The starting design was a nanobody (VHH) modelled against a DUF2147 domain-containing protein from Helicobacter. All three CDR loops met the target, chiefly along the helices and connecting loop near its C-terminus, with CDR2 also lying across neighbouring strands.

Target sequence: MRFILFCLFLCIGFTKDISGYYLLPKNEKGIESIVRIFKHDQKYYAYGFASKDGKSAGLDIKNPDATLRNREVRGILFVWDLENQENSNKFFNGRIYNYADGKTYYLKGESIDDMLIFKASVDSKGLFGKTLKWKKMTDEEMRDFIDKDVYFDDVQLQLDKKRK

Starting nanobody: QVQLQESGGGLVQAGGSLRLSCAASGSISRIVSMGWYRQAPGKQRELLASILRDGYTIYADSVKDRFTISRDNAKNTVYLQINSLKPEDTAVYYCNSRVRVRRLLNKSYWGQGTQVTVSS

Predicted complex (target, then binder):
Amino acid sequence: MRFILFCLFLCIGFTKDISGYYLLPKNEKGIESIVRIFKHDQKYYAYGFASKDGKSAGLDIKNPDATLRNREVRGILFVWDLENQENSNKFFNGRIYNYADGKTYYLKGESIDDMLIFKASVDSKGLFGKTLKWKKMTDEEMRDFIDKDVYFDDVQLQLDKKRK
Amino acid sequence: QVQLQESGGGLVQAGGSLRLSCAASGSISRIVSMGWYRQAPGKQRELLASILRDGYTIYADSVKDRFTISRDNAKNTVYLQINSLKPEDTAVYYCNSRVRVRRLLNKSYWGQGTQVTVSS
């Protein structure tokens, strides 16, 4: 009988909706980016739209598609297709675009408290990559940034193109 | 170029409920978000709730368990359901809309406000 397994991990409520606003750690220029994660068709997506000090990330100049190099980094759908492992705090099968080098990586991770701990990697198993730590912002912390969010239909258009 | 008309305020006894409405007109196709604020005498205007274009909602912690924002897209109207009202909720309630007026630029539009008065 394997019924003892159910007593070990009555970890009730482990399927979390990670939708919301997140603060990324400071980059090399001291910029703390603000990003939004949203759910669409049982998968998670993200775009960036502000920074804590108001500095712009500029243009997407490293993009491998030359027709996209004049677009603003602000509002780019840069995470897509991230799946939640059912009944867990784990996430897998995602992709993440890095505007700094123009490359797309595999994304997996887990939710712990108010943190998302991601691994962005060149390989699908996550062996060769970097750890990213995103802190969920409270609604009160978002008060001064909600007016900087983007027109969502521009994000939806990018999502639709990826679903083709 | 967005006009906002609030309604539904008034006098209510403590413990009661009100439903505030904000009808939007004009250039509403580019609305980024709509929200509700309030300002009591001698206090700064405070955000209560916001609803984004795609339906995502944000609430101030102080009202999260009593207030609900919703939207009727057919009527271009947002609502604030305010339950379990207390005298401390007495204020002028304002509707706000943030509209994309050009690439990477939003502009705020405000209604004229509706008075909510909660009697003990």
């Amino acid at each position: 009988m394997r019924f003892i397994l159910f007593c070990l991990f009555l970890c009730i409520g482990f399927t979390k909706d990670i939708s919301g606003y997140y603060l990324l750690p400071k980059n090399e220029k001291g910029i703390e980016s603000i990003v939004r994660i949203f759910k669409h068709d049982q998968k998670y997506y993200a775009y960036g739209f502000a920074s804590k000090d108001g500095k712009s990330a500029g243009l997407d100049i490293k993009n491998p598609d030359a027709t996209l190099r004049n677009r603003e980094v602000r509002g780019i759908l840069f995470v897509w297709d991230l799946e939640n492992q059912e009944n867990s705090n784990k996430f897998f099968n995602g992709r993440i675009y890095n505007y700094a080098d123009g490359k797309t990586y595999y994304l997996k991770g887990e939710s712990i408290d108010d943190m998302l701990i991601f691994k962005a990697s060149v390989d699908s198993k996550g062996l060769f990559g970097k750890t990213l730590k995103w802190k969920k912002m409270t609604d009160e912390e978002m008060r001064d940034f909600i007016d900087k969010d983007v027109y969502f239909d521009d994000v939806q258009l990018q999502l639709d193109k990826k679903r083709k | 170029q967005v006009q906002l008309q609030e309604s539904g305020g008034g006098l209510v006894q403590a413990g009661g409920s009100l439903r505030l409405s904000c009808a939007a007109s004009g250039s509403i196709s580019r609305i980024v978000s709509m929200g509700w604020y309030r300002q009591a005498p001698g206090k700064q205007r405070e955000l209560l709730a916001s609803i984004l274009r795609d339906g995502y909602t944000i609430y101030a912690d102080s009202v999260k368990d009593r207030f609900t924002i919703s939207r009727d897209n057919a009527k271009n109207t947002v609502y604030l359901q305010i339950n379990s009202l207390k005298p401390e909720d007495t204020a002028v309630y304002y509707c706000n809309s943030r509209v994309r007026v050009r690439r990477l630029l939003n502009k705020s539009y405000w209604g004229q406000g509706t008075q909510v008065t909660v009697s003990s």

Numbering runs sequentially along each chain, not by an antibody scheme. The binder's Arg30, Val32, Arg53 and Arg100 gathered around target Tyr151, while its Leu52, Asp54 and Tyr56 met target Arg36. All structures and mutation effects were computed by structure prediction, not measured. Each variant was made from the best nanobody so far, called the reference, and compared with it.

The first variant combined V32W, I58R and R98L. Val32 had rested against target Val150 and Tyr151, Ile58 against target Tyr21 and Asp139, and Arg98 against target Ile146 and Asp147. It came out far behind in the prediction. The nanobody could not be placed reliably, and the loss could not be assigned to any one mutation.

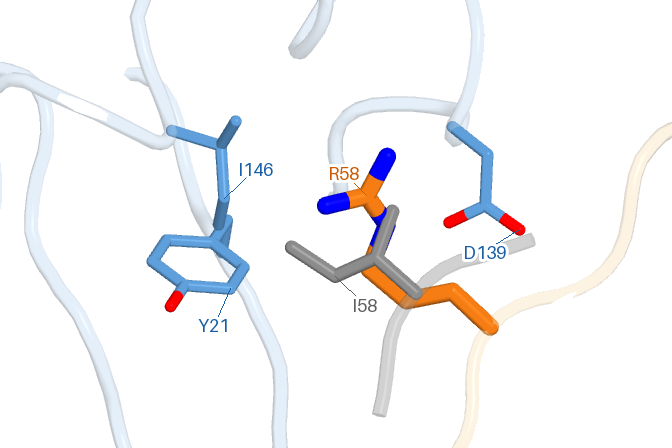
I58R near target Tyr21, Asp139 and Ile146, with the old side chain gray, the new one orange and target residues blue. Each close-up shows one of several predicted models, with close polar atoms joined by dashes; some don't hold up in repeat predictions, and the text doesn't count them.

D54E lengthened a CDR2 aspartate that formed a salt bridge with target Arg36 and touched target Phe152. This was predicted to impair binding severely, and no dependable pose emerged. Glutamate keeps the charge and adds only a methylene group, so the site probably depended on the reach and geometry of the shorter acid.

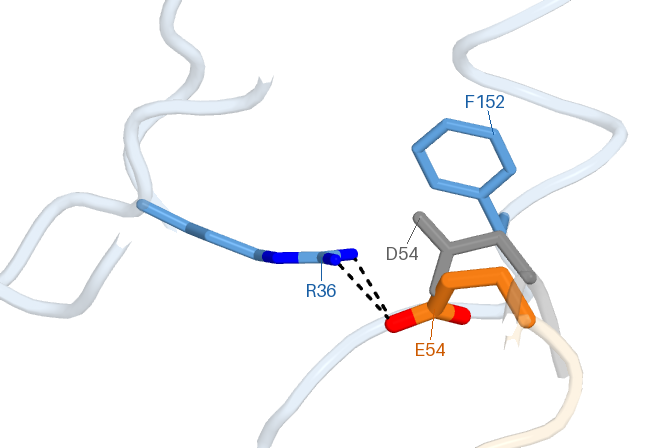
D54E beside target Arg36 and Phe152.

R53H and D54Y changed that aspartate together with its neighbour. Arg53 had hydrogen-bonded to target Tyr151, lain against it and Phe152, and paired with target Asp153. The combination was expected to hurt greatly. The binding pose became uncertain, plausibly because the side chains behind adjacent salt bridges were removed together.

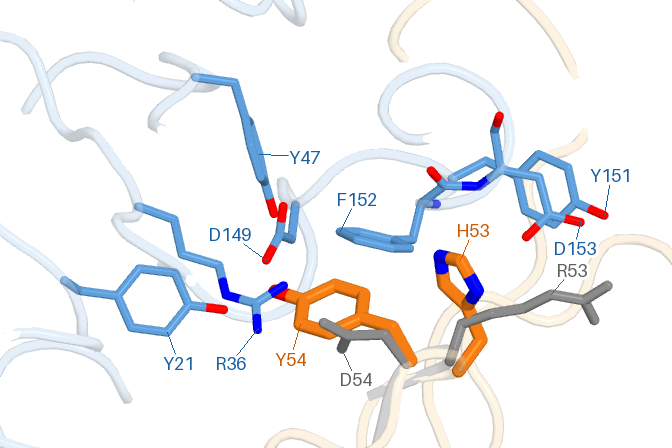
R53H and D54Y, laid onto the reference pose, near target Arg36, Tyr151, Phe152 and Asp153.

I58R was then made alone, replacing the CDR2 isoleucine that contacted target Tyr21 and Asp139. The prediction put it far behind the reference, without a trustworthy pose. Despite the nearby acid, this spot seemed to suit a compact hydrophobic side chain better than a long, charged one. This mutation alone could have accounted for the first variant's result.

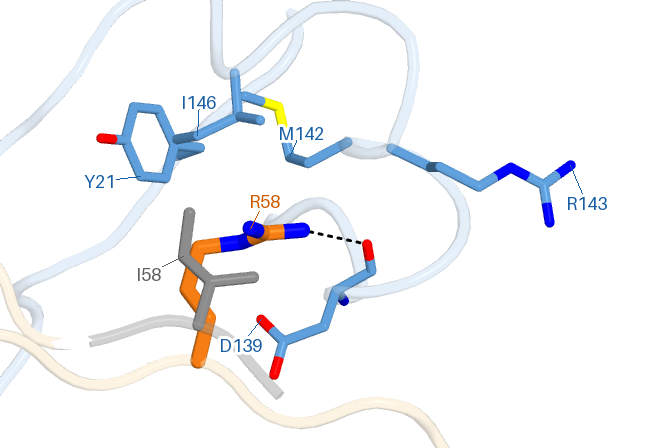
I58R among target Tyr21, Asp139, Met142, Arg143 and Ile146.

Another variant carried V32L, S50F and R98G. Val32 in CDR1 and Arg98 in CDR3 touched the target between Ile146 and Tyr151, whereas Ser50 in CDR2 had no consistent partner. Together the mutations were predicted to be very harmful. No reliable complex was obtained; added bulk at 32 or 50 and lost packing at 98 were all possible causes.

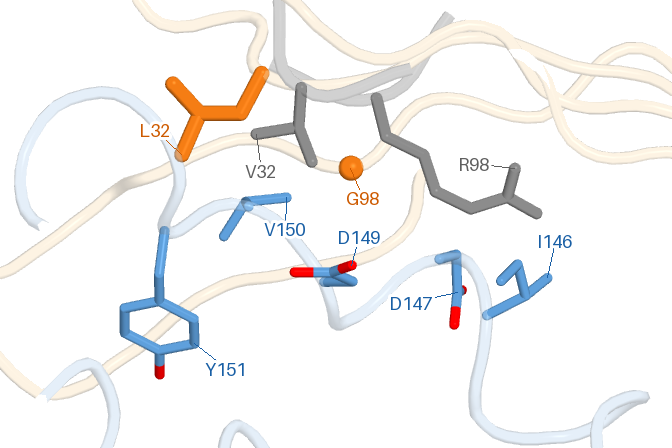
V32L and R98G with target Ile146, Asp147, Val150 and Tyr151.

D54I and R103K replaced the acid paired with target Arg36 and a CDR3 arginine that only grazed target Glu72. Predicted binding fell sharply, and the nanobody's placement was unresolved. Isoleucine cannot form a salt bridge, which made D54I the likelier cause, although it was not tested alone.

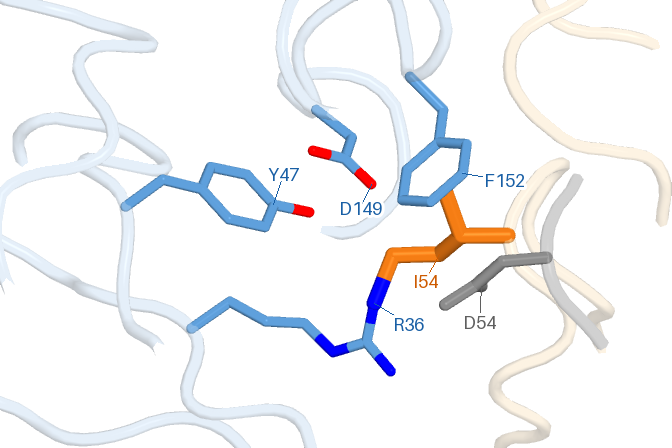
D54I near target Arg36, Tyr47, Asp149 and Phe152.

S29L, S50L and Y56L introduced three leucines. Ser29 had brushed target Tyr151, Ser50 had no lasting contact, and Tyr56 had covered target Ser19, Gly20, Tyr21 and Arg36. This variant also came out far behind in the prediction, with no convincing pose. Leucine may have been a poor substitute for a flat ring lying across the strands, but the serine replacements could also have contributed.

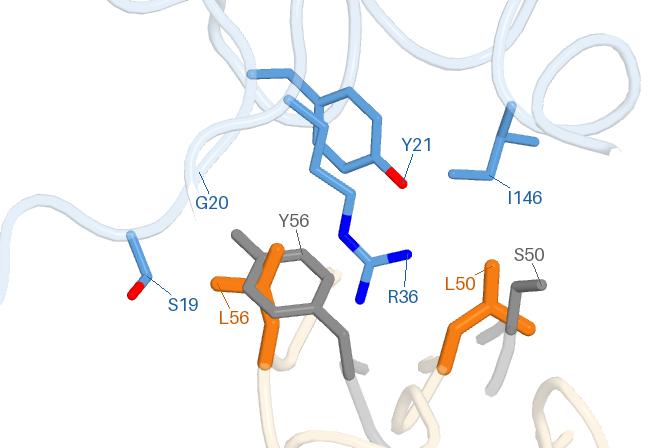
Y56L and S50L with target Ser19, Gly20, Tyr21, Arg36 and Ile146.

R30A, V32W and R103W altered two CDR1 residues that leaned on target Tyr151, along with the arginine at the edge of target Glu72. The set was expected to hurt badly. It gave no pose firm enough to interpret, so lost packing at 30 and crowding by either tryptophan remained conjectures.

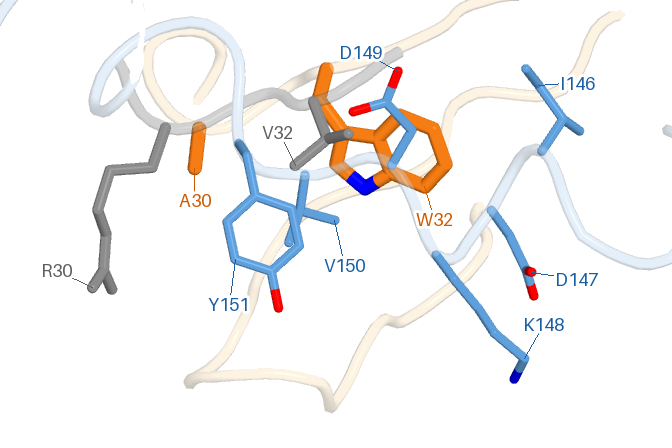
V32W and R30A beside the target stretch from Ile146 to Tyr151.

L104K changed a CDR3 leucine that lay against target Glu72 and Arg74, with a backbone hydrogen bond to the latter. It was predicted to impair binding greatly. The lysine gained a salt bridge to target Glu72, but the Arg74 contacts disappeared, as did packing by the binder's Val32 and Leu52. Binder Asp61 also came close to the like-charged target Glu140. One new charge pair apparently could not repay the lost packing.

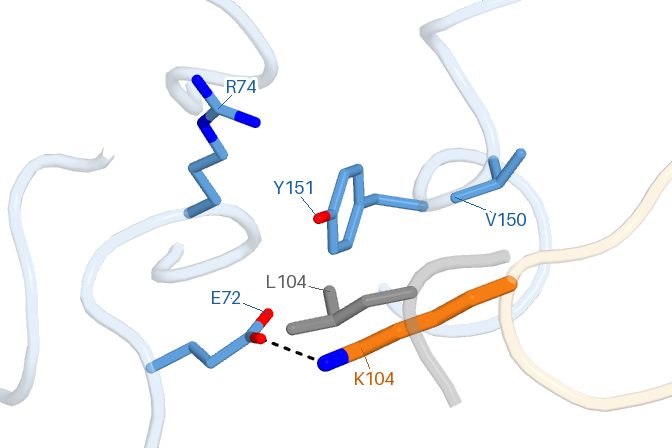
L104K with target Glu72, Arg74, Val150 and Tyr151.

R30L, still made on the starting design, replaced the CDR1 arginine resting on target Tyr151. It came out ahead in the prediction and became the reference. Leu30 itself only skimmed the tyrosine. Elsewhere, binder Arg53 gained packing against target Asp153 but lost its hydrogen bond to Tyr151, and binder Asp61 gained a backbone hydrogen bond to target Glu140 despite their like charges. These mixed changes did not clearly explain the gain.

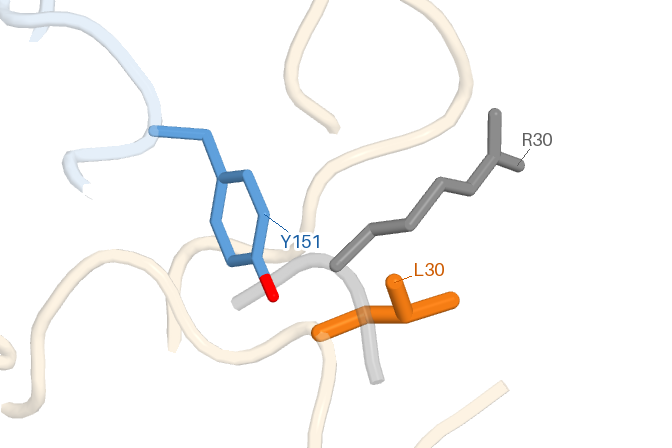
R30L beside target Tyr151.

L30G, L104V and N106D came next. Leu30 had lightly touched target Tyr151, Leu104 occupied the position facing target Glu72 and Arg74, and Asn106 hydrogen-bonded to the backbone of target Asp149. The trio was predicted to be strongly harmful, leaving the pose undetermined. Aspartate lacks asparagine's hydrogen-bond donor and would bring negative charge to an acidic stretch, though its effect was not separated from the two truncations.

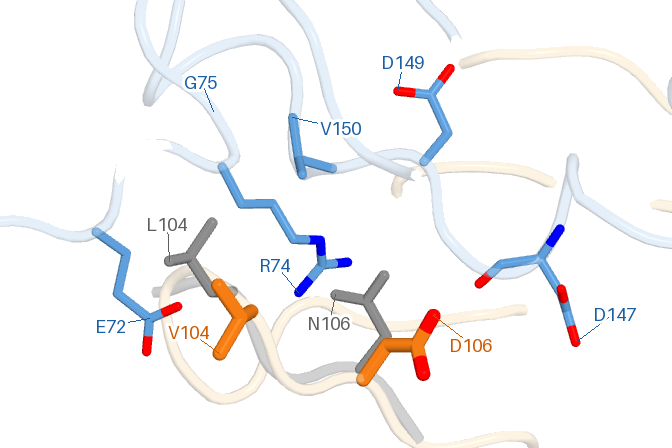
L104V and N106D, laid onto the reference pose, near target Glu72, Arg74, Asp147 and Asp149.

L52M, R100Q and L105A spanned CDR2 and CDR3. In the reference, Leu52 touched target Ile146, Arg100 lay on target Tyr151 and paired with Asp154, and Leu105 had no stable contact. The variant was predicted to improve binding, and all three mutations were carried forward. Met52 now met target Asp149, Gln100 kept the tyrosine contact without the salt bridge, and Ala105 stayed out of the interface. The binder's Val32 and Ser33 also engaged target Asp149, and its Leu47 reached target Ile146. A closer fit around Asp149 may have helped, but no single mutation could be credited.

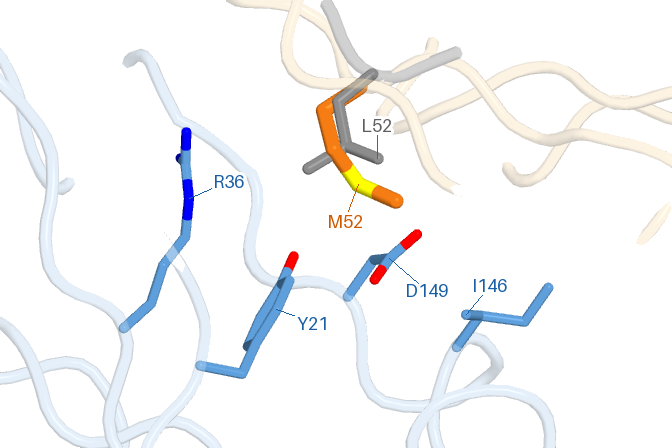
L52M among target Tyr21, Arg36, Ile146 and Asp149.

I28T, R98N and R103P were applied to this new reference. Ile28 had no regular target partner, Arg98 lay against target Ile146 and Asp147, and Arg103 made glancing contact with target Arg74 and Asp154. The prediction placed the variant far behind. Asn98 retained only the Asp147 contact, while Thr28 and Pro103 made no steady ones. Some contacts formed elsewhere, but the hydrogen bond from binder Ser33 to target Asp149 was among those lost. Proline may have distorted CDR3, or threonine may have unsettled CDR1.

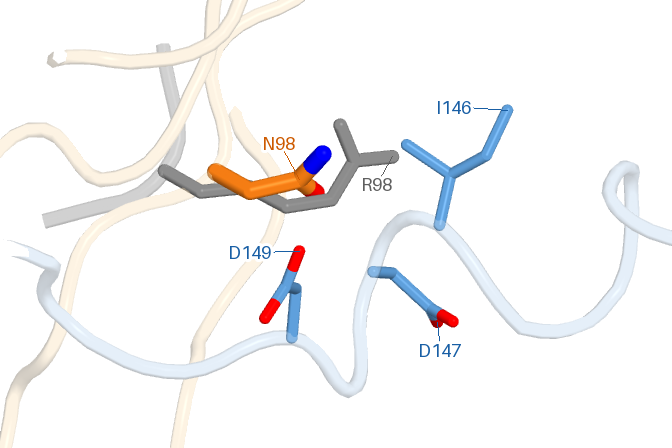
R98N near target Ile146, Asp147 and Asp149.

I31R replaced a CDR1 isoleucine that scarcely reached target Tyr151. It was expected to hurt binding substantially. Arg31 found no steady partner, and its neighbours Ser29 and Val32 lost contacts with target Tyr151, as Ser33 did with target Asp149. The isoleucine probably supported the loop's shape, which would make it important despite its marginal contact.

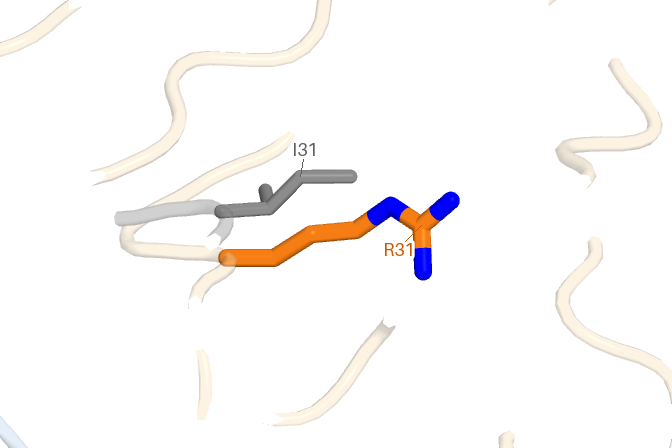
I31R, with no target residue close enough to be drawn.

L30R and R98N restored the original arginine where leucine had skimmed target Tyr151, and shortened the residue lying on target Ile146 and Asp147. The pair was predicted to be helpful and became the reference. Arg30 lay against the tyrosine and formed a salt bridge with target Asp154, while Asn98 touched target Asp147. Binder Arg53 regained its hydrogen bond to target Tyr151 and binder Ser50 met target Ile146, although the binder's Gln100 and Ser33 lost contacts. Arg30 may have become more useful once R100Q had freed Asp154, but neither mutation was isolated. The result also suggested that R98N alone had not caused the loss seen with I28T and R103P.

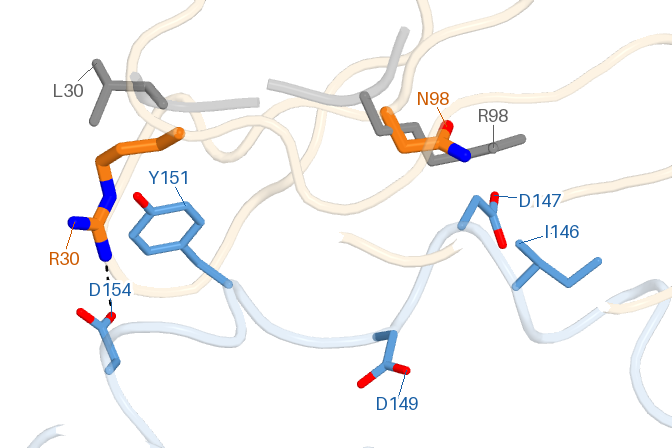
R98N and L30R with target Ile146, Asp147, Asp149, Tyr151 and Asp154.

R103K exchanged an arginine that by now formed a salt bridge with target Glu72. The mutation was predicted to be harmless but brought no gain, so the reference stayed. Lys103 only brushed target Glu72 and Arg74, suggesting that the bridge contributed little. This also supported D54I as the main problem in the earlier pairing.

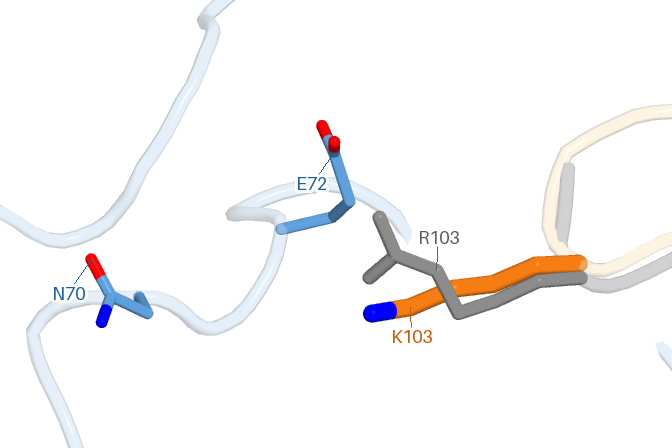
R103K near target Asn70 and Glu72.

R30E reversed the charge of the residue that lay on target Tyr151 and paired with Asp154. It came out far behind in the prediction, and no credible pose remained. Since neutral leucine had been accepted here in an earlier background, repulsion from the target's acids was a likelier explanation than a strict need for arginine.

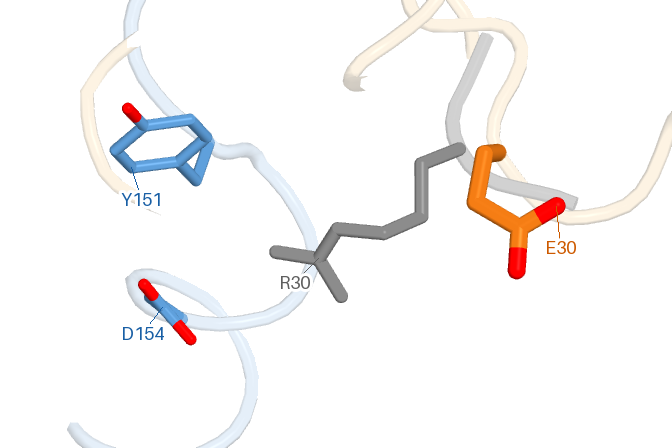
R30E beside target Tyr151 and Asp154.

The best design overall carried L52M, R98N, R100Q and L105A, with position 30 back at arginine. It came out far ahead of the start in the prediction, with a confidently modelled interface.

Final nanobody: QVQLQESGGGLVQAGGSLRLSCAASGSISRIVSMGWYRQAPGKQRELLASIMRDGYTIYADSVKDRFTISRDNAKNTVYLQINSLKPEDTAVYYCNSNVQVRRLANKSYWGQGTQVTVSS

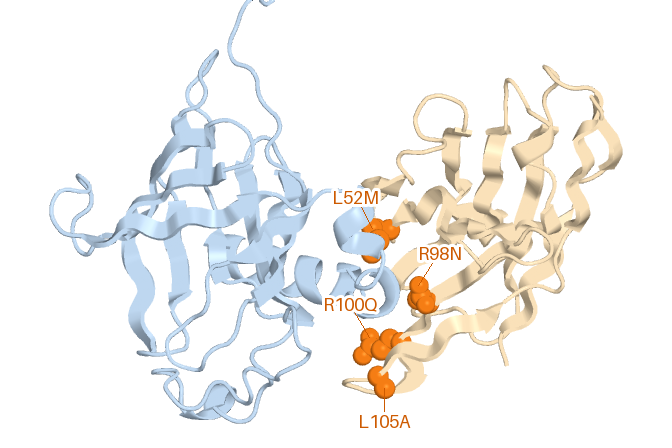
The whole final complex, with the target pale blue, the binder pale orange and side chains that differ from the start as orange spheres.

Against this target, the predictions favored a binder anchored through CDR2: a short acid at 54 for target Arg36, and a compact hydrophobic residue at 58 beside target Asp139 and Ile146. Arginine at 53, meeting target Tyr151 and Asp153, and tyrosine at 56, covering the strands, also appeared important, though they were changed only in combinations. CDR1 did best with isoleucine at 31, valine at 32 and, depending on the background, arginine or leucine at 30 near target Tyr151. In CDR3, the favored design kept leucine at 104 against target Glu72 and asparagine at 106 to hydrogen-bond to the backbone of target Asp147 and Asp149. The binder's Met52, Asn98, Gln100 and Ala105 were supported only as parts of sets, while position 103 accepted arginine or lysine. The predictions argued against an acid at 30, even a slightly longer acid at 54, and positive charges in place of the hydrophobic residues at 31, 58 and 104, however acidic the nearby target surface looked.